User: The target is phosphoribosylglycinamide formyltransferase from Burkholderia.

Target sequence: MKKIAFLFSGRGSLIGSVVEGIGRSSVPAEIALVITNNKAFPAENGSLAGRFPVSRVLHSDFADRESFEAEISRQLDANDIDLIVLGGFRRIFSPAFVDKYGSRTINTHPSILPAFPGDGAQRRALEAGVKVTGATVHFINNEVDAGPIIDQGVVRIAPGMTEQALKEAIIKVEEVIIADAVTNILEDRIAVRDGIVRVVQ

Starting minibinder: MDFDDGYMDVDEHEDIITFYLKDGRHVSLDALEYREILAAHGGSPQAIFEVIKRAFEDGLDDFQVHRLLSDIVREFRAR

Computed backbone of the complex, before any changes:
């Protein structure tokens, strides 16, 4: 039984994509841990609390980043987590955390990396006038939005498309590529060599 | 919402508010945090931004800035 952790800062809406990826996999897996740093949980995310083992880990309870990350690490290790999915987790992890977990931690970014790395990717895509953008799912490393790319999905930018409409379109793409990535990782179809992801048999 | 050296972004799907400096440094807040911080700053997103900007300029990292905002709320509520 493979064990997955899902980490989020907002509503945790991408957890359904992880569930879908598990359901399509021939390898047995479960979401064994859900961590949020959302102070409003469960009042804002009540449907998750009855369905998953949710733990709230708030920055304000810790003196520094190291102790905050140590608690996350403790829970990951205590649950024997094989895969970590960042589903809108709005914190950049320290090098120490990335050194320990990065090769089994996946994240999404709302652009076709390497274009528009970092903040405001949807807004910058619109301002630059590109006609195609999308989402990228990738392993994390010590550079923001620069880890090995697992998959990408495309969104065509229609004339007059608003930033909010683009964000919504990108979320739909993220749902697909996260589910696919989870399935492929569980079925041991992902290999990384020299920073390049290969899908293998 | 634009400020002189940054902006505030609202992610309506995830209900997250992020304050960005022009250099990319930022702090993300959940909806409850934002409401509490806003109340502690007289209902002024501009005042929140100025605190964040000053804290980054003083050399704090994003975790320390986020914690500073939480400490301000705690002191405001203790009055």
């Amino acid at each position: 039984m493979k064990k997955i952790a899902f980490l989020f800062s907002g509503r945790g809406s991408l957890i359904g994509s992880v569930v879908e990826g598990i359901g399509r996999s021939s390898v047995p897996a479960e979401i064994a841990l859900v961590i949020t740093n959302n102070k409003a949980f469960p009042a804002e995310n009540g449907s998750l609390a009855g369905r998953f083992p949710v733990s709230r880990v708030l920055h304000s309870d810790f003196a520094d980043r190291e102790s905050f990350e140590a608690e996350i690490s403790r829970q990951l290790d205590a649950n024997d987590i094989d895969l970590i999915v960042l589903g809108g987790f709005r914190r950049i992890f320290s090098p120490a955390f990335v050194d320990k977990y990065g090769s089994r931690t996946i994240n999404t970014h709302p652009s076709i990396l390497p274009a528009f790395p970092g903040d405001g990717a949807q807004r910058r895509a619109l301002e630059a006038g590109v006609k195609v953008t999308g989402a990228t799912v990738h392993f994390i490393n010590n550079e923001v939005d620069a880890g090995p790319i697992i998959d990408q999905g495309v969104v065509r930018i229609a004339p007059g498309m608003t930033e909010q409409a683009l964000k919504e379109a990108i979320i739909k793409v993220e749902e697909v590529i996260i589910a696919d990535a989870v399935t492929n990782i569980l079925e041991d179809r992902i290999a990384v060599r020299d920073g390049i992801v290969r899908v293998v048999q | 919402m634009d400020f002189d050296d940054g902006y505030m972004d609202v992610d309506e799907h995830e209900d997250i508010i992020t304050f960005y400096l022009k250099d990319g440094r930022h702090v993300s807040l959940d909806a409850l945090e934002y409401r509490e911080i806003l109340a502690a700053h007289g209902g002024s997103p501009q005042a929140i931004f100025e605190v964040i900007k000053r804290a980054f300029e003083d050399g704090l990292d994003d975790f320390q800035v986020h914690r500073l905002l939480s400490d301000i709320v705690r002191e405001f509520r203790a009055r």

Expert: All structures and outcomes here come from comparing computed interfaces, not from measurement.

User: Binder R74 only grazes target S60. Is R74→K an upgrade?

Expert: No, it is predicted to be more of a sidegrade, so the starting design remains the parent, the best so far. K74 makes no steady contact, suggesting that either positive side chain contributes little here.

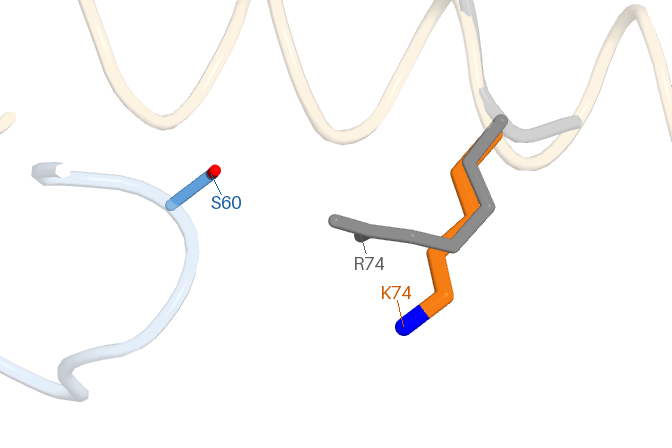
R74→K near target S60, with the old side chain gray, the new one orange and the target blue. Dashes in these pictures mark polar contacts in a single prediction; only those that persist from model to model count as bonds in the text.

User: Binder H66 packs against and hydrogen-bonds to target H59 and R91, while binder S70 bonds to H59. What's the verdict on H66→A and S70→T together with R74→K?

Expert: Unfavorable: weaker predicted binding, so the parent stays. A66 only brushes target H59 and R91, T70 grazes target S60, and K74 has no steady partner. Losing the histidine ring is a plausible cause, though this mutant doesn't isolate it.

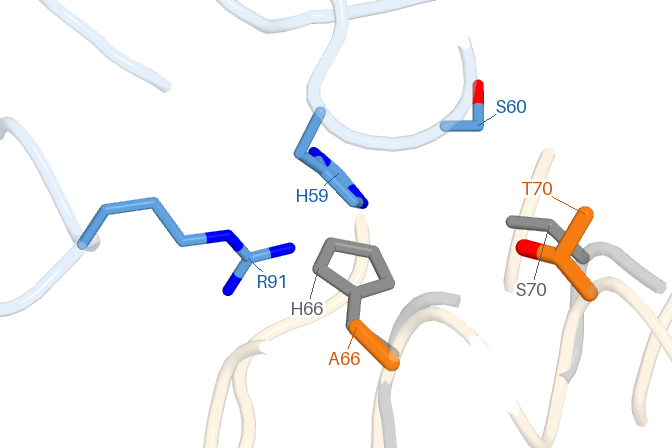
H66→A and S70→T with target H59, S60 and R91.

User: In a binder loop, E12 rests against target Q164, and E14 hydrogen-bonds to target S13 and the backbone of R11 and G12. Do E12→V and E14→D, plus S70→T, weaken or strengthen the grip?

Expert: They strengthen the modelled grip, and this becomes the parent. V12's backbone bonds to target K167, D14 lies against target G10 and bonds to R11's backbone, and T70 keeps the bond to target H59. The shorter aspartate may fit this target loop better, but the credit is shared.

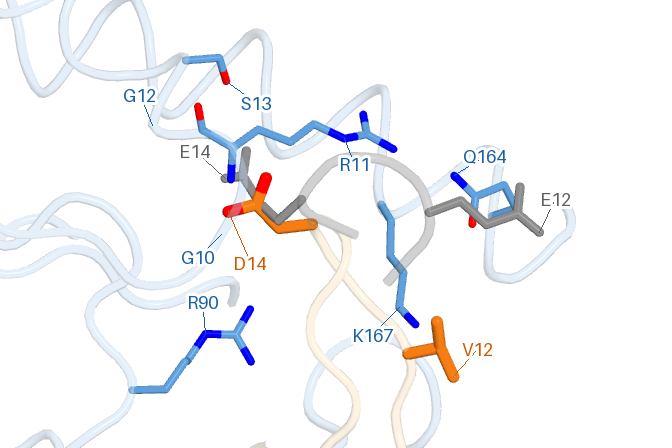
E14→D and E12→V with target G10, R11, S13, Q164 and K167.

User: Binder H66 touches target H59 and R91, while binder R67 touches H59 and bonds to target F62's backbone. How does H66→F with R67→Q rank against the parent?

Expert: Far below it in predicted binding. F66 meets target H59 and S60 but loses R91, Q67 bonds to target A63's backbone instead, and binder T70 loses its hydrogen bond. Phenylalanine lacks histidine's polar nitrogens, which may be part of the problem.

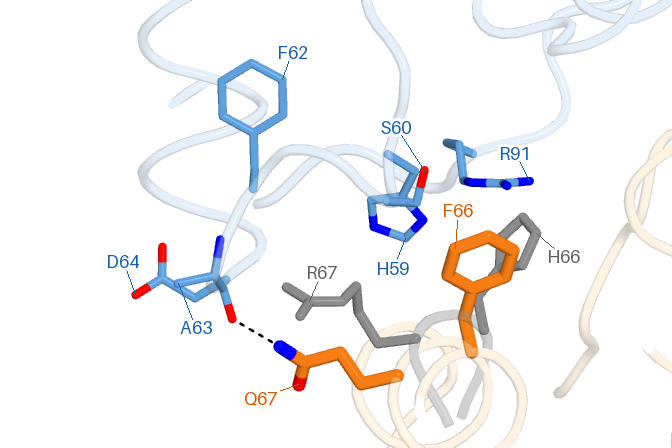
R67→Q and H66→F with target H59, S60, F62, A63 and R91.

User: Binder H66 and T70 hydrogen-bond to target R91 and H59, respectively. What do H66→T and T70→N do to affinity?

Expert: They reduce predicted affinity. T66 still bonds to target R91 but leaves H59, and N70 only skims target K39 and S60. Loosening the hold on H59 at both positions probably contributes.

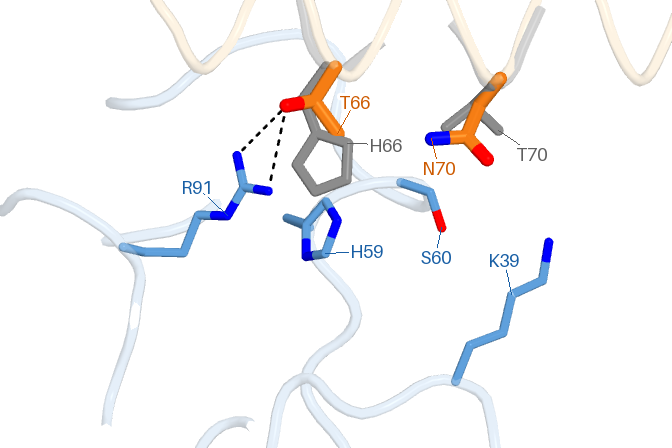
H66→T and T70→N with target K39, H59, S60 and R91.

User: On neighboring binder strands, Y20 touches target D119, and H26 touches target I92 and bonds to D119. Would Y20→I with H26→F be worth keeping?

Expert: Yes, predicted binding improves, and both edits enter the parent. I20 still touches target D119, while F26 sits against I92 without the hydrogen bond. Nonpolar side chains may suit the surface around I92, though salt bridges also rearrange elsewhere and neither edit is tested alone.

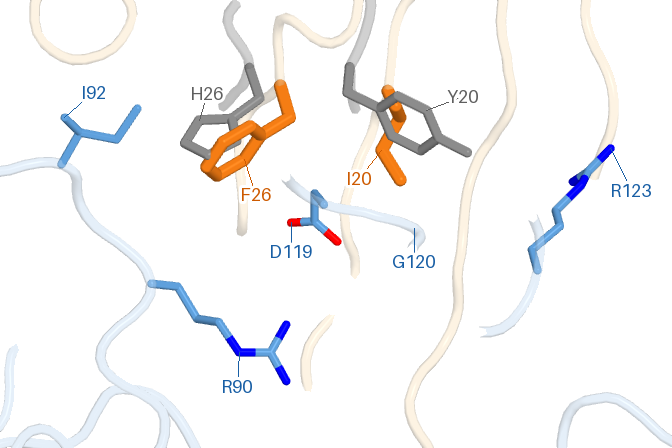
H26→F and Y20→I with target residues including I92 and D119.

User: Binder H66 still lies against target H59 and bonds to R91. Is H66→A alone an upgrade?

Expert: No, it is a large predicted downgrade. The mutant can't be placed reliably on the target, so its contacts are unknown. This isolates the histidine's importance: a methyl group presumably can't span target H59 and R91.

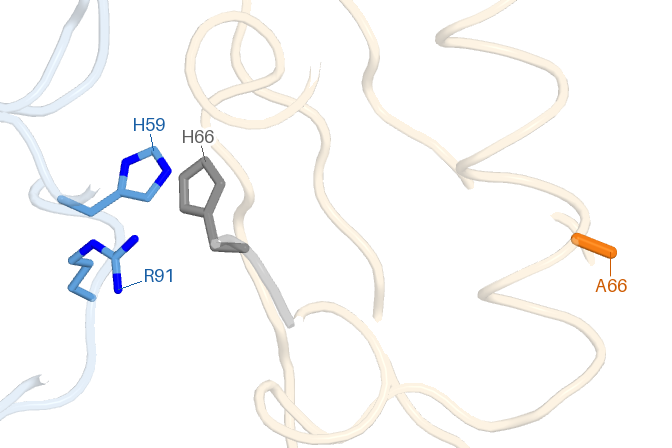
H66→A laid onto the parent's pose, with target H59 and R91.

User: Binder D62 forms a salt bridge with target R65, and binder F63 nestles among target H59, D64, R65, F68 and R91. What's the verdict on D62→E with F63→Q?

Expert: Unfavorable: much weaker computed binding. E62 switches to target R91. Q63 touches target D64 and R65 and bonds to R91, but loses H59 and F68. Binder D61 also loses its bridge to target R65. The pocket likely prefers an aromatic ring, although the shifted charges could matter too.

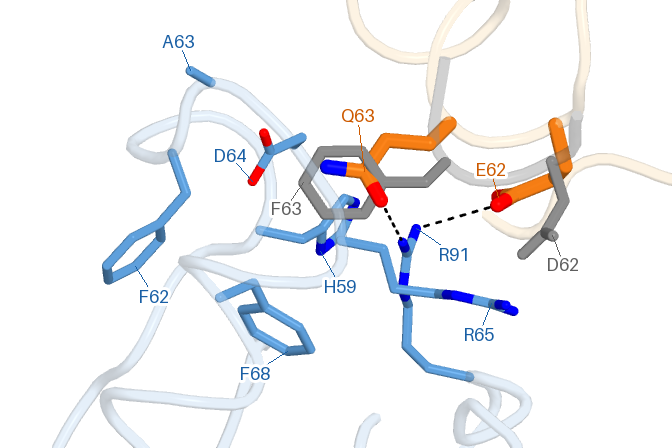
F63→Q and D62→E with target H59, D64, R65, F68 and R91.

User: Binder D2 pairs with target R123, while binder D14 touches target G10, bonds to R11's backbone and now pairs with R90. Do D2→A and D14→I weaken or strengthen the grip?

Expert: They greatly weaken the predicted grip. A2 has no lasting contact, and I14 merely brushes target G10 and R11. Removing two acids that face arginines probably costs electrostatic attraction, and isoleucine's side chain can't accept a hydrogen bond.

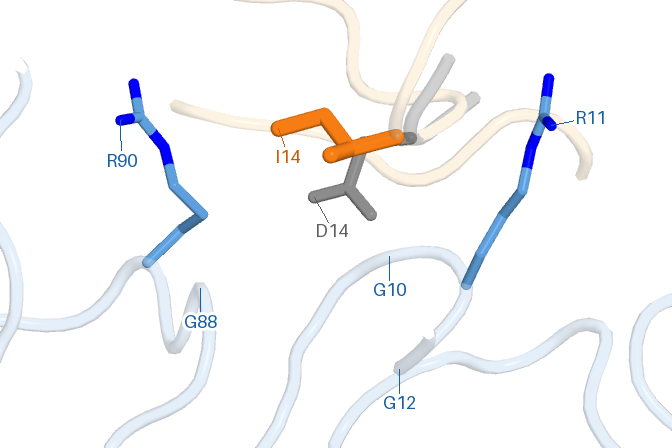
D14→I with target G10, R11, G12, G88 and R90.

User: Binder D9 pairs with target K167 but sits near the like-charged E163. How does D9→Y rank when combined with H66→V, at the contact with target H59 and R91?

Expert: Below the parent in modelled binding. Y9 bonds to target D119 and lies against D119 and G120, while V66 keeps only target H59. The tyrosine's new contacts apparently don't offset those lost with K167 and R91.

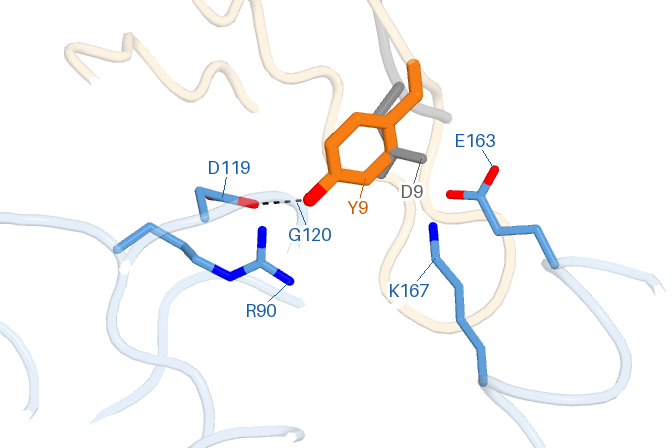
D9→Y with target D119, G120, E163 and K167.

User: Binder D11 pairs with target R90, binder E33 touches target K39, and binder R67 bonds to target F62's backbone. What do D11→E, E33→W and R67→N do to affinity?

Expert: They sharply reduce predicted affinity. No dependable bound arrangement emerges, so contacts can't show whether the longer acid, the bulky tryptophan or the short asparagine is responsible.

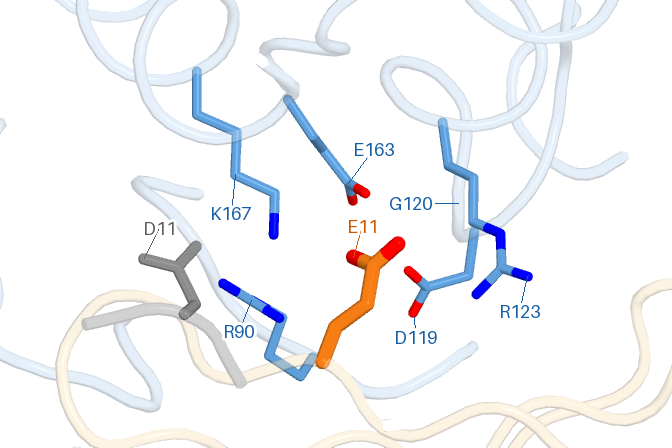
D11→E laid onto the parent's pose, with target R90, D119, R123 and K167.

User: Binder D2 and D61 form salt bridges with target R123 and R65, respectively. Would D2→N with D61→K be worth keeping?

Expert: No, predicted binding declines steeply. N2 holds target R123 by a hydrogen bond only, K61 finds no steady partner, and binder D62 also loses target R65. Neutralizing one acid and reversing the other likely suits these arginines poorly.

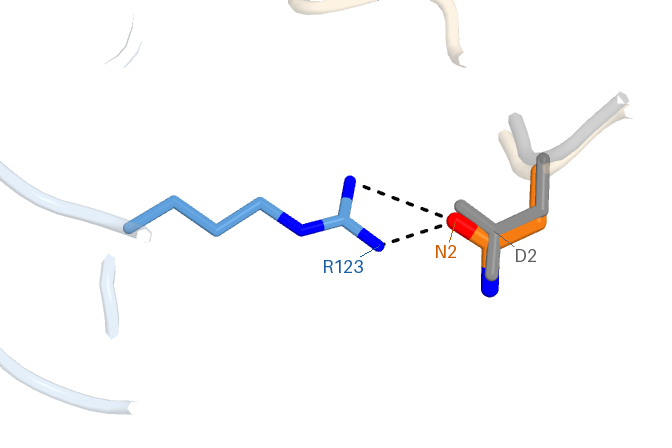
D2→N with target R123.

User: Binder D9 pairs with target K167, and binder R67 bonds to target F62's backbone. Is D9→Y with R67→K an upgrade?

Expert: No, it is a large computed downgrade. Y9 now leans on target R123, and K67 touches target A63 without the backbone bond. Binder D14 also loses its bridge to target R90. Positive charge alone may not replace arginine's hydrogen bonding, but the tyrosine could be at fault too.

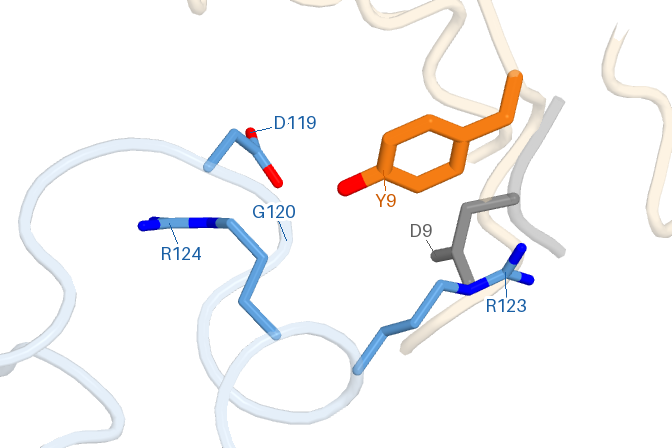
D9→Y with the parent laid onto the new pose, showing target D119, G120, R123 and R124.

User: Binder D14 engages target G10, R11 and R90, binder L32 touches target K39 and A40, and binder H66 holds target H59 and R91. What's the verdict on D14→N, L32→M and H66→T?

Expert: Unfavorable: far weaker predicted binding. M32 and T66 keep their partners, but N14 loses the R90 salt bridge and one bond to R11's backbone. Binder D11 and I16 also let go of target R90. That points toward the missing charge without isolating it.

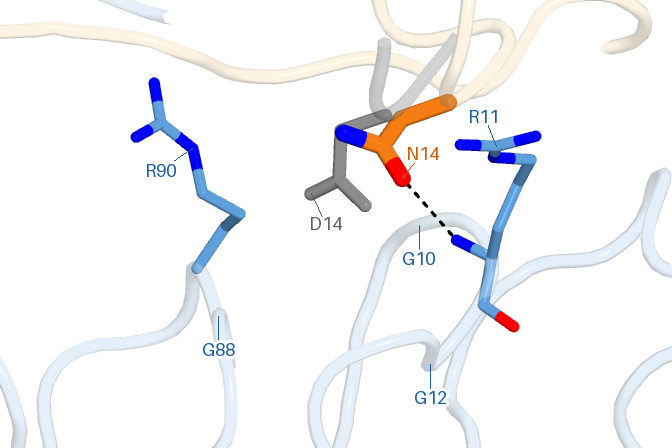
D14→N with target G10, R11, G12, G88 and R90.

User: Binder T70 bonds to target H59 and touches S60. Does T70→E, with L32→Y beside target K39 and A40, weaken or strengthen the grip?

Expert: The pair weakens the expected grip. Y32 keeps the same neighbors, whereas E70 retains only target S60, and binder F63 slips off target R91. The lost H59 bond is a plausible contributor.

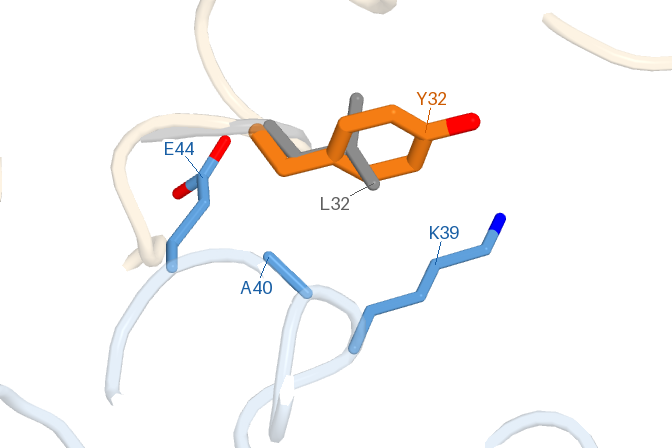
L32→Y with target K39, A40 and E44.

User: Binder V73, on the same helix as T70, has no steady target contact. How does V73→A rank?

Expert: Above the parent in predicted binding, so it is kept. A73 has no steady contact either, and binder T70 stops touching target S60. The contacts don't explain the gain.

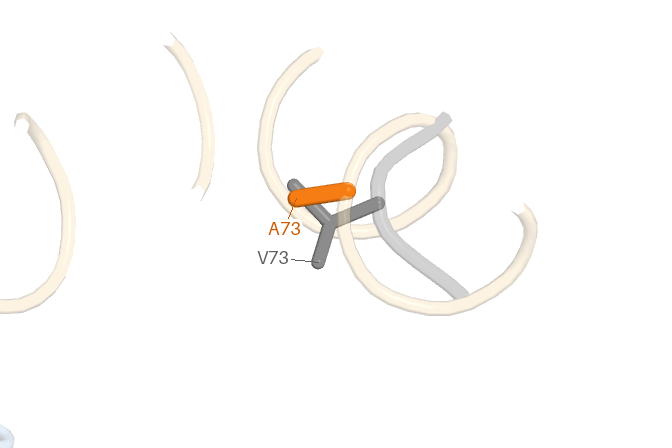
V73→A, with no target residue close enough to draw.

User: Which design is best overall, and what does this target want?

Expert: The best carries E12→V, E14→D, Y20→I, H26→F, S70→T and V73→A. It is predicted to bind far better than the start, with a confidently modelled interface.

Final sequence: MDFDDGYMDVDVHDDIITFILKDGRFVSLDALEYREILAAHGGSPQAIFEVIKRAFEDGLDDFQVHRLLTDIAREFRAR

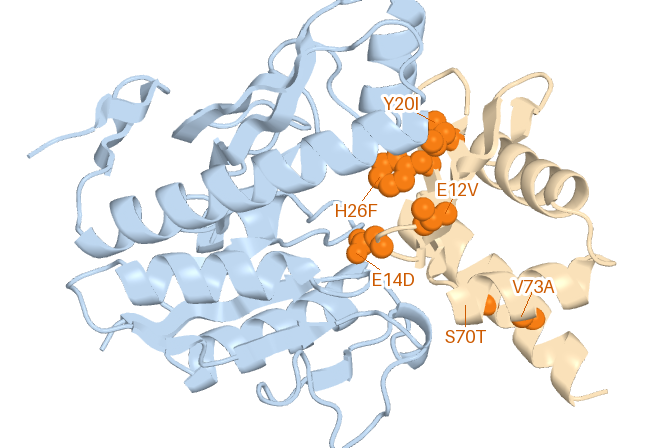
The final complex, with the target pale blue, the binder pale orange and side chains that differ from the start as orange spheres.

The predictions favor acids facing the target's basic residues: binder D2 at target R123, D9 at K167, D11 and D14 at R90, D15 at R11, E36 at K39, and D61 and D62 at R65. Short, charged D14 also bonds to target R11's backbone.

Around target H59, they favor a binder helix offering aromatic F63, the polar ring of H66 for target R91, long R67 for target F62's backbone, and a small hydroxyl at 70. Nonpolar binder I20 and F26 appear to suit the patch at target I92 and D119, and alanine is preferred to valine at binder position 73.

They disfavor replacing binder H66, the clearest single-edit loss. From combined edits, and so less certainly, they also argue against removing the binder's charges at 2, 9, 14 or 61, replacing F63 or R67, or putting asparagine or glutamate at 70.